# Replacements in an antibody Fv directed at Desulfonatronum ferredoxin

The target is ferredoxin from Desulfonatronum.

Target sequence: MTNTKQSTNKADLELDLEHCSGCQACLEMCPEVFGWDDNLDKPVLKESSGPRDQVLQVAAFCPMDCIRVAGWKRDW

Starting Fv, numbered sequentially along each chain: VH: EVQLVESGGGLVQPGGSLRLSCAASGFTLSSDQIHWVRQAPGKGLEWVASIVLDLDYTSYADSVKGRFTISADTSKNTAYLQMNSLRAEDTAVYYCARFGRVYDSSGHYTRIIDYWGQGTLVTVSS VL: DIQMTQSPSSLSASVGDRVTITCRASQSISNLLAWYQQKPGKAPKLLIYSASTLQSGVPSRFSGSRSGTDFTLTISSLQPEDFATYYCQQTLGLPLTFGQGTKVEIK

Folding the sequences together gives this model.
């Protein structure tokens, strides 16, 4: 996989919902990427990628860090 | 106890530069988010810039893009706002603010500005 | 960008009055709305977040509510120390945007 910051304005993402509290912020922020599972009260992905800045913002604003963005590390 | 202390404000001529500092204590900067918010004299609040270190993510208001740079030094637990090409309309009190994680009465976690610094005044005048 | 339209811009009221301040979002923001109080020369102070959750240490005369994209801050019995400017803020995303403020003056 070739994912460079200079060559694309898209970012790939995955959900890790173990700690998701169901706040729906991701759905409100980016409804083209996120849908909602009413049975689980948790988000689902409609798309596996979205605009880079939107995806990073949604990941930053998730209070339980449920959104993993490919190529971005949290090594602190 | 969580604290944020801004410094570096002052009087500067148009076109000049200043560097603001936001010294954090009571939490680790790299595990939270810092936002700069400004308030012009007699005016409302305006978001300026954000840094989220664990995502290597920064964002800027359109009014400051290309002129301001937000950064951090984790060894000093301090965030910075480098302000270049300053204009009269940049005159404001500049607050740094933590965008922290909190629990609400509906049983959800959310993020809000839970702590503000005292502010530092930047005056851009001839 | 999400615009926050706050009203009124100012009001005068007597001690003991019920005061209502409103804020409207230009799009759905769920309950992701905070209210701040700011006194002259001071940083803003968080009163309410998630539309209706009262911050620790804030008197119970303050309350918040939501109806769709309309949000209300209520002070049930105005006290002299409530002289301040109040701001709403959406907390959904960037740019973080604030209402224009409501200055509350005590008669």
């Amino acid at each position: 996989m070739t994912n460079t910051k200079q060559s694309t304005n898209k970012a790939d993402l995955e959900l890790d919902l173990e700690h998701c509290s169901g706040c729906q912020a991701c759905l409100e922020m980016c409804p083209e990427v996120f849908g909602w599972d009413d049975n689980l009260d948790k988000p689902v992905l409609k798309e596996s990628s979205g605009p880079r800045d939107q995806v990073l913002q949604v990941a930053a604003f998730c209070p339980m860090d449920c959104i993993r963005v490919a190529g971005w590390k949290r090594d602190w | 106890e969580v604290q944020l202390v801004e410094s570096g404000g002052g009087l500067v001529q148009p076109g000049g530069s200043l560097r603001l500092s936001c010294a954090a204590s009571g939490f680790t900067l790299s595990s939270d988010q810092i936002h700069w918010v400004r308030q012009a004299p007699g005016k409302g609040l305006e978001w300026v810039a954000s840094i989220v270190l664990d995502l290597d993510y920064t964002s800027y208001a359109d009014s400051v893009k290309g002129r301001f740079t937000i950064s951090a030094d984790t060894s000093k637990n301090t965030a910075y706002l480098q302000m270049n090409s300053l204009r009269a309309e940049d005159t404001a009190v500049y607050y740094c603010a933590r965008f922290g994680r909190v629990y609400d009465s509906s049983g959800h976690y959310t993020r809000i500005i839970d702590y503000w610094g005292q502010g530092t005044l930047v005056t851009v005048s001839s | 960008d999400i615009q926050m339209t706050q009203s009124p811009s100012s009001l005068s009221a007597s001690v003991g009055d019920r005061v209502t301040i409103t804020c409207r979002a230009s799009q759905s923001i769920s309950n992701l709305l905070a209210w701040y109080q700011q006194k002259p020369g001071k940083a803003p102070k968080l009163l309410i977040y998630s539309a209706s959750t009262l911050q620790s240490g804030v008197p119970s005369r303050f309350s918040g509510s939501r109806s769709g994209t309309d949000f209300t801050l209520t002070i049930s019995s105005l006290q002299p120390e409530d002289f301040a400017t109040y701001y709403c803020q959406q907390t959904l995303g960037l740019p973080l945007t604030f209402g224009q403020g409501t200055k509350v003056e005590i008669k």

Binding was never measured, and every structure and outcome described here is a computed prediction.

## Trial 1: heavy-chain S30R

The heavy-chain S30R variant is predicted to keep roughly the affinity of the incumbent, which is the starting design. In CDR-H1, serine makes no lasting contact with the target, whereas arginine forms a salt bridge with target D75. Heavy-chain R111 also pairs with target D65, while heavy-chain Y109 leaves target P63. The new charge pairs may be too exposed to solvent to add much, and the incumbent stays.

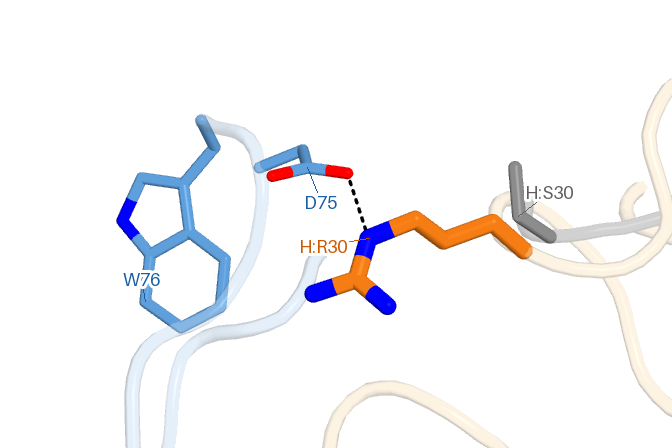
Heavy-chain S30R with target D75 and W76; in the close-ups, the old side chain is gray, the new one orange and the target's residues blue. Here and below, any dashes link polar atoms that lie close in one sampled model; the text goes by what most predictions agree on, which may be fewer bonds.

## Trial 2: heavy-chain R101D and light-chain L32I

Taken together, heavy-chain R101D and light-chain L32I appear to disfavor binding in the model. R101, in CDR-H3, rests against target P63 and hydrogen-bonds to its backbone, and the short aspartate keeps neither contact. In CDR-L1, isoleucine retains the leucine's contact with target A25 and adds target C23. Heavy-chain R111 gains a salt bridge to target D65 but leaves target F61. Losing the arginine is a plausible cause, though the pair cannot be separated, and neither replacement is kept.

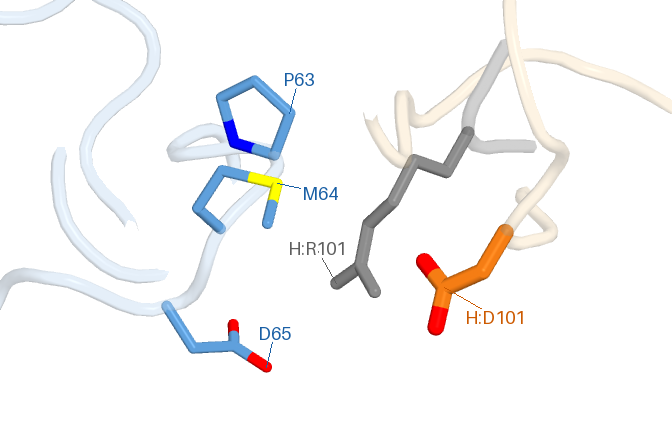
Heavy-chain R101D with target P63, M64 and D65.

## Trial 3: heavy-chain L53M

Against the incumbent, heavy-chain L53M likely ties on predicted binding. Neither leucine nor methionine at this CDR-H2 position engages the target consistently, so exchanging one hydrophobic side chain for the other presumably has little to act on. Leucine stays.

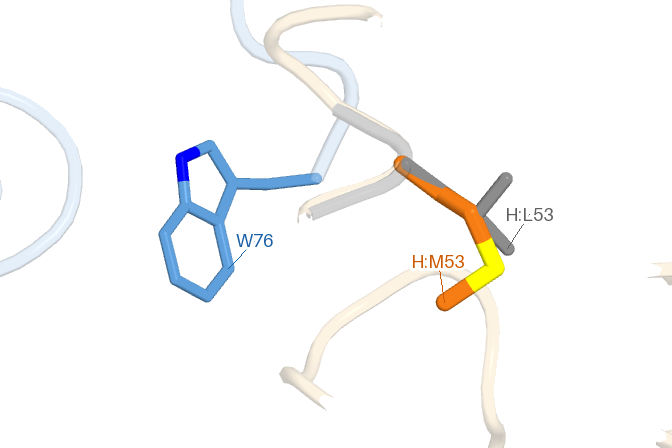
Heavy-chain L53M with target W76.

## Trial 4: heavy-chain S30G and light-chain L94Y

Applied to this binder, heavy-chain S30G with light-chain L94Y is predicted to be detrimental to binding. The variant cannot be placed reliably on the target, so its contacts are unknown. In the incumbent, heavy-chain S30 has no stable contact, while L94 of CDR-L3 lies against target Q57 and F61 and hydrogen-bonds to Q57 through its own backbone. Tyrosine may be too bulky there, but added loop flexibility from glycine cannot be excluded. Both are dropped.

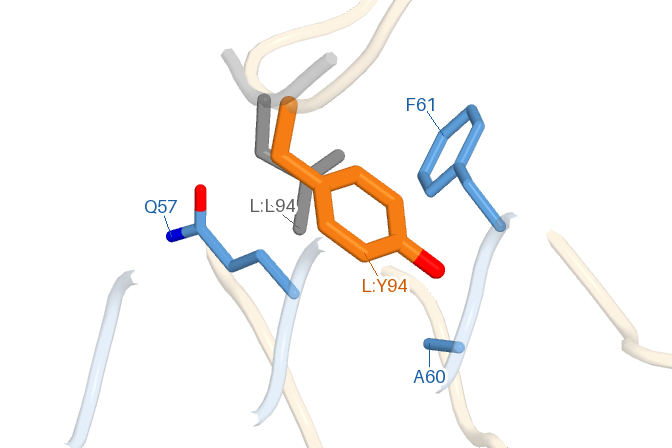
Light-chain L94Y with target Q57, A60 and F61.

## Trial 5: heavy-chain D56K and H108F

Carrying heavy-chain D56K and H108F, the binder is expected to attach less firmly. D56, in CDR-H2, only grazes target W72. H108, in CDR-H3, contacts target S21 and C23 and hydrogen-bonds to the S21 backbone, which a phenylalanine side chain cannot do. The modelled placement is again uncertain, so the loss cannot be assigned to the charge reversal or to the ring change. The incumbent stays.

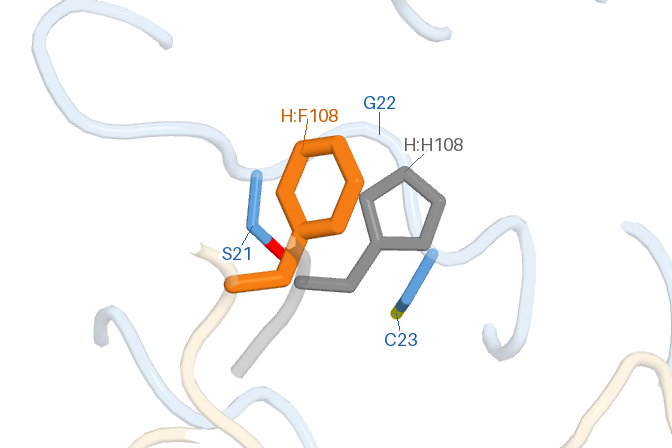
Heavy-chain H108F with target S21, G22 and C23.

## Trial 6: heavy-chain F99D

The heavy-chain F99D variant is predicted to lose affinity. F99, in CDR-H3, sits against the ring of target F61, which aspartate hardly reaches. Heavy-chain Q33 picks up contact with that ring, but heavy-chain H108 loses target S21 and heavy-chain R111 loses its packing with target P63. A short, negative side chain probably covers the aromatic surface poorly and is costly to strip of water. The replacement is discarded.

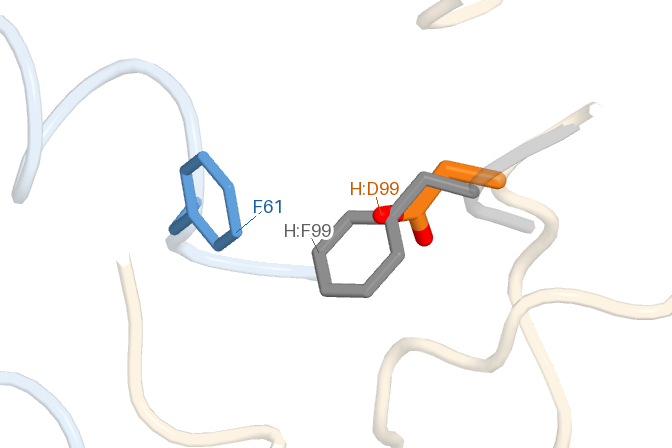
Heavy-chain F99D with target F61.

## Trial 7: light-chain N31F

Taken on its own, light-chain N31F appears to favor binding in the model. Asparagine at this CDR-L1 position has no persistent contact, whereas phenylalanine reaches target C23. Heavy-chain H108 gives up its hydrogen bond and packing with target S21. The gain may come from added nonpolar contact or simply from removing the polar amide. N31F is carried forward in the new incumbent.

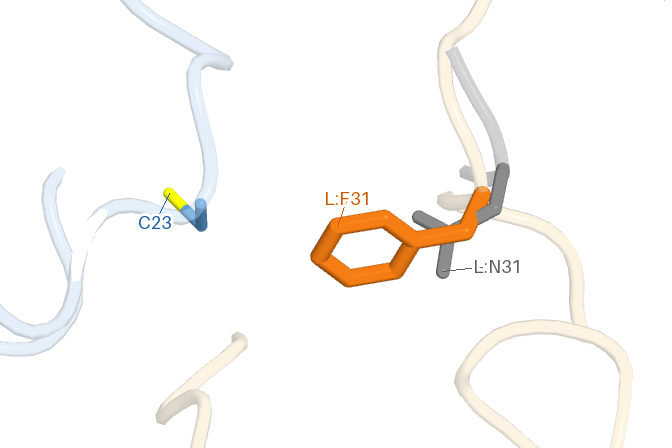
Light-chain N31F with target C23.

## Trial 8: light-chain S30D

Against the incumbent, light-chain S30D likely loses on predicted binding. The CDR-L1 serine lies against target E28, while aspartate makes only glancing contact with target C23 and E28. Repulsion between the two carboxylates is a reasonable explanation, and serine is retained.

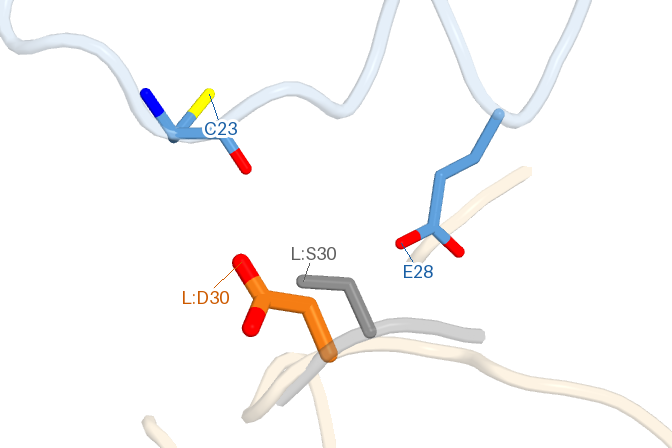
Light-chain S30D with target C23 and E28.

## Trial 9: heavy-chain F99R

Applied to this binder, heavy-chain F99R is predicted to be beneficial for binding. Like phenylalanine, arginine lies against target F61, but it also hydrogen-bonds to the backbone of target A60 and F61. Those carbonyls sit near the end of a helix, a favorable place for a positive donor. Reach and hydrogen-bond donation together could explain why arginine gains where aspartate loses.

The binder also shifts on the target. Heavy-chain H35 meets target F61, and heavy-chain Y109 contacts and hydrogen-bonds to target D65. Heavy-chain R101 loses its packing with target P63 and M64, and heavy-chain H108 leaves target G22. F99R joins light-chain N31F in the incumbent.

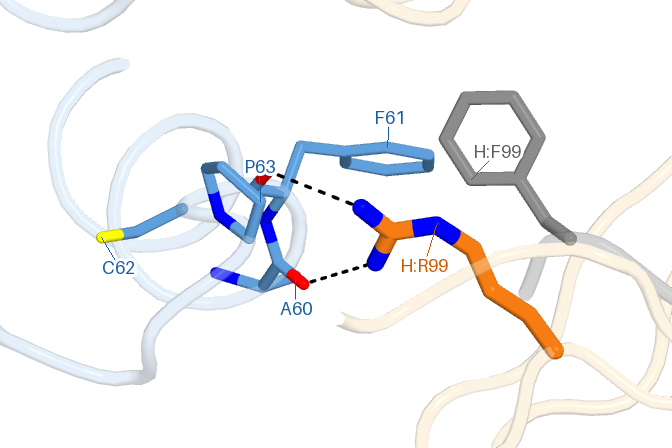
Heavy-chain F99R with target A60, F61, C62 and P63.

## Trial 10: heavy-chain R111S

Carrying heavy-chain R111S, the binder is expected to hold the target less firmly. In the incumbent, this CDR-H3 arginine lies along target P63 and D65 and forms a salt bridge with D65, although it is close to the like charge of target R74. Serine keeps the P63 packing and a backbone-to-backbone hydrogen bond with that residue, but loses D65.

Heavy-chain R101 takes over the salt bridge, while heavy-chain H35 and Y109 lose their packing with target F61 and D65, respectively. The substitute bridge apparently does not make up for these losses, and R111 stays.

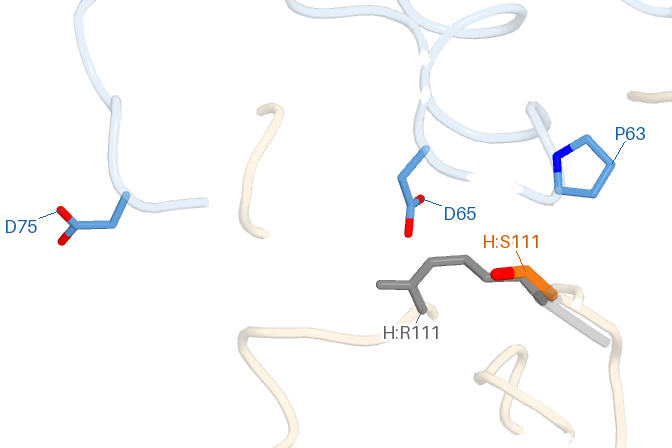
Heavy-chain R111S with target P63, D65 and D75.

## Trial 11: heavy-chain D54Y and H108Y

The variant with heavy-chain D54Y and H108Y is predicted to gain affinity by a large margin. In CDR-H2, position 54 trades its contact and salt bridge with target R74 for packing against target W72 and W76. H108 only brushes target H19 in the incumbent, whereas tyrosine settles against target H19 and M64 and hydrogen-bonds to the M64 backbone.

Other heavy-chain residues gather around target W76: S31 and R101 contact it, and Y109 hydrogen-bonds to it. Enclosing this terminal tryptophan is plausibly worth more than the lost salt bridge, but neither tyrosine is tested alone. Both enter the incumbent.

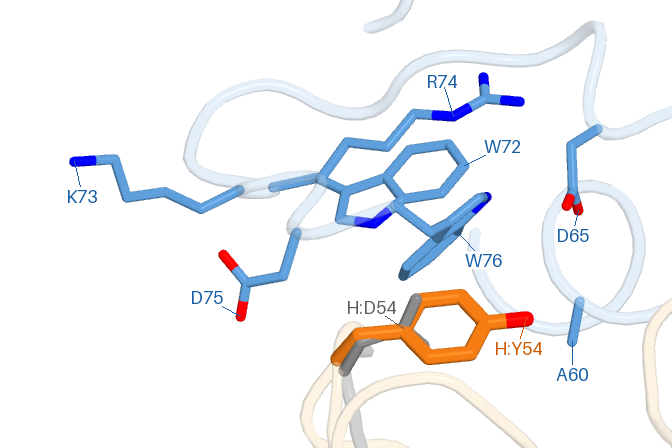
Heavy-chain D54Y with target A60, D65, W72, K73, R74, D75 and W76.

## Trial 12: light-chain F31V

Taken on its own, light-chain F31V appears to be about neutral for predicted binding. Phenylalanine now touches target S21 and C23, while valine has no regular contact. The contacts do not explain the tie. The earlier gain may owe more to replacing asparagine than to the ring, or the ring may matter less with the enlarged heavy-chain interface. F31 stays.

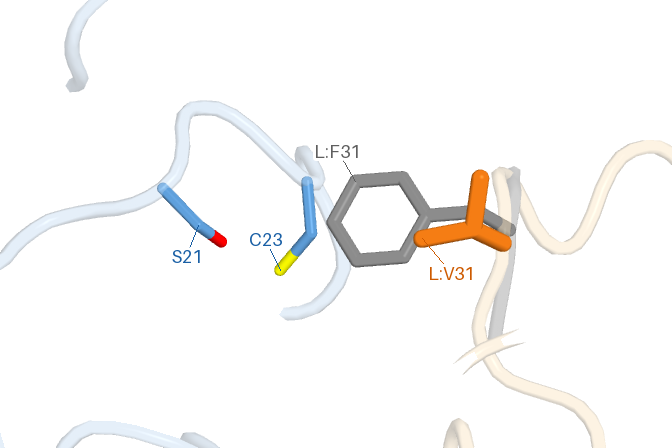
Light-chain F31V with target S21 and C23.

## Trial 13: heavy-chain Y54R and R101I

Against the incumbent, heavy-chain Y54R with R101I likely loses heavily on predicted binding. Arginine at 54 abandons target W72 and W76 for a salt bridge with target D65 and a hydrogen bond to the target A59 backbone. Position 101 also leaves W76, with isoleucine only skimming D65.

Heavy-chain S31 loses target W76 as well, and heavy-chain L55 loses target V69 and W72, although heavy-chain Y109 gains packing and a hydrogen bond at target M64. The new polar contacts seem a poor exchange for the tryptophan packing. The share of each replacement is unknown, and neither is kept.

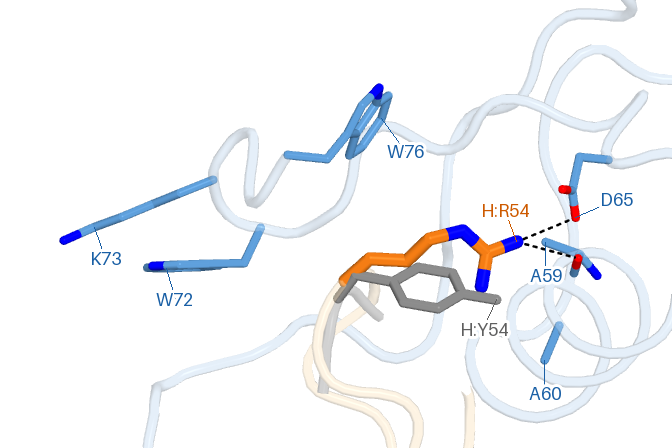
Heavy-chain Y54R with target A59, A60, D65, W72, K73 and W76.

## Trial 14: heavy-chain R101Q

Applied to this binder, heavy-chain R101Q is predicted to be strongly detrimental to binding. Arginine lies against target W76, whereas glutamine makes only slight contact with target D65. Heavy-chain S31, Y54 and Y109 lose their packing or hydrogen bonding with W76 too. Because this is a single replacement, it suggests that R101 holds the tryptophan in place for its neighbors, perhaps through a cation–π interaction that glutamine cannot make. R101 stays.

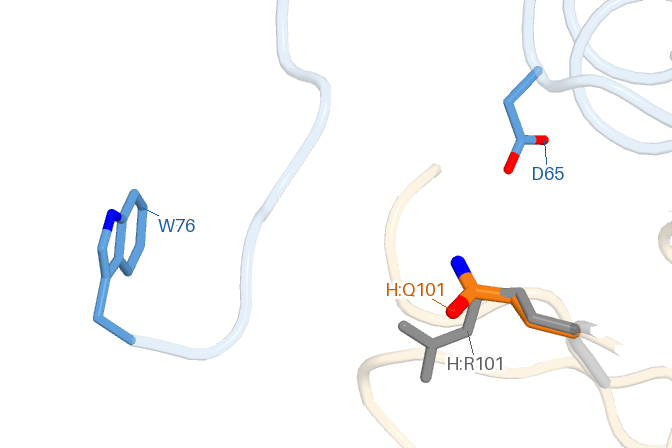
Heavy-chain R101Q with target D65 and W76.

## Trial 15: heavy-chain S30D and R111H

Carrying heavy-chain S30D and R111H, the binder is expected to attach less firmly. S30 lightly touches target W76, and aspartate makes no sustained contact. Histidine at 111 preserves the packing with target P63 and D65 and the backbone bond to P63, but the D65 salt bridge becomes a hydrogen bond. Heavy-chain S31, Y54 and R101 all lose their packing with target W76. Either the added negative charge or the missing arginine could be responsible, and the incumbent stands.

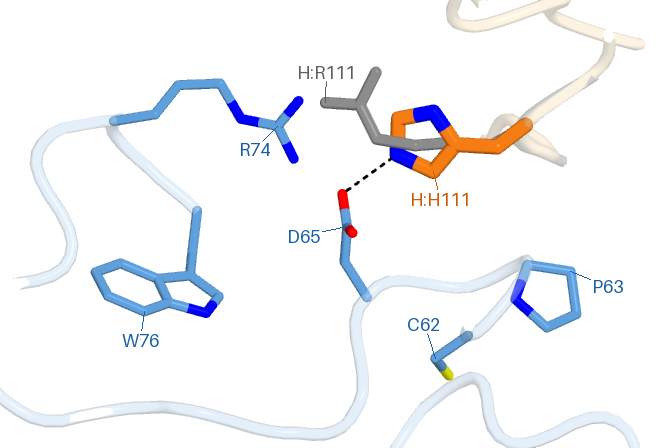
Heavy-chain R111H with target C62, P63, D65, R74 and W76.

## The final design

The best design is the one from trial 11, which carries light-chain N31F and heavy-chain D54Y, F99R and H108Y. It is predicted to bind far better than the starting Fv, and its interface is modelled with confidence.

Final sequence: VH: EVQLVESGGGLVQPGGSLRLSCAASGFTLSSDQIHWVRQAPGKGLEWVASIVLYLDYTSYADSVKGRFTISADTSKNTAYLQMNSLRAEDTAVYYCARRGRVYDSSGYYTRIIDYWGQGTLVTVSS VL: DIQMTQSPSSLSASVGDRVTITCRASQSISFLLAWYQQKPGKAPKLLIYSASTLQSGVPSRFSGSRSGTDFTLTISSLQPEDFATYYCQQTLGLPLTFGQGTKVEIK

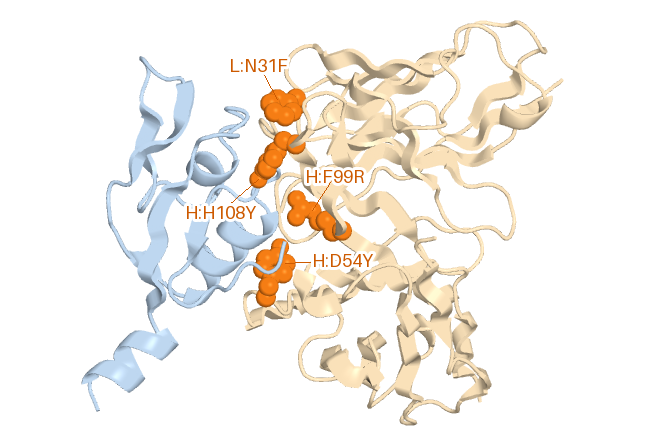
The whole final complex, with the target in pale blue, the binder in pale orange and the side chains that differ from the start as orange spheres.

## What this target wants from a binder

The predictions favor enclosing target W76 and covering target W72. Heavy-chain S31, Y54, R101 and Y109 surround W76, while Y54 and L55 cover W72. Arginine at 101 has the most direct support, and every later variant that loses the W76 packing is predicted to bind less well.

Around target A60 and F61, the models favor nonpolar packing combined with hydrogen bonds to the backbone. Heavy-chain R99 supplies both, aided by heavy-chain Q33, H35 and V52 and light-chain L94 and L96. Along target P63 to D65, they favor a long, positive side chain at heavy-chain 111, with tyrosines at 108 and 109 that both pack and hydrogen-bond. Tyrosines 54 and 108 are supported only as a pair.

At the edge, light-chain L92 covers target A25, E28 and M29, and light-chain 31, near target C23, accepts phenylalanine or valine in the final background. Heavy-chain S30R and L53M change little in the starting one.

The predictions argue against aspartate at heavy-chain 99 or light-chain 30, against shortening heavy-chain R101 or R111, and against giving up tryptophan packing to gain a salt bridge.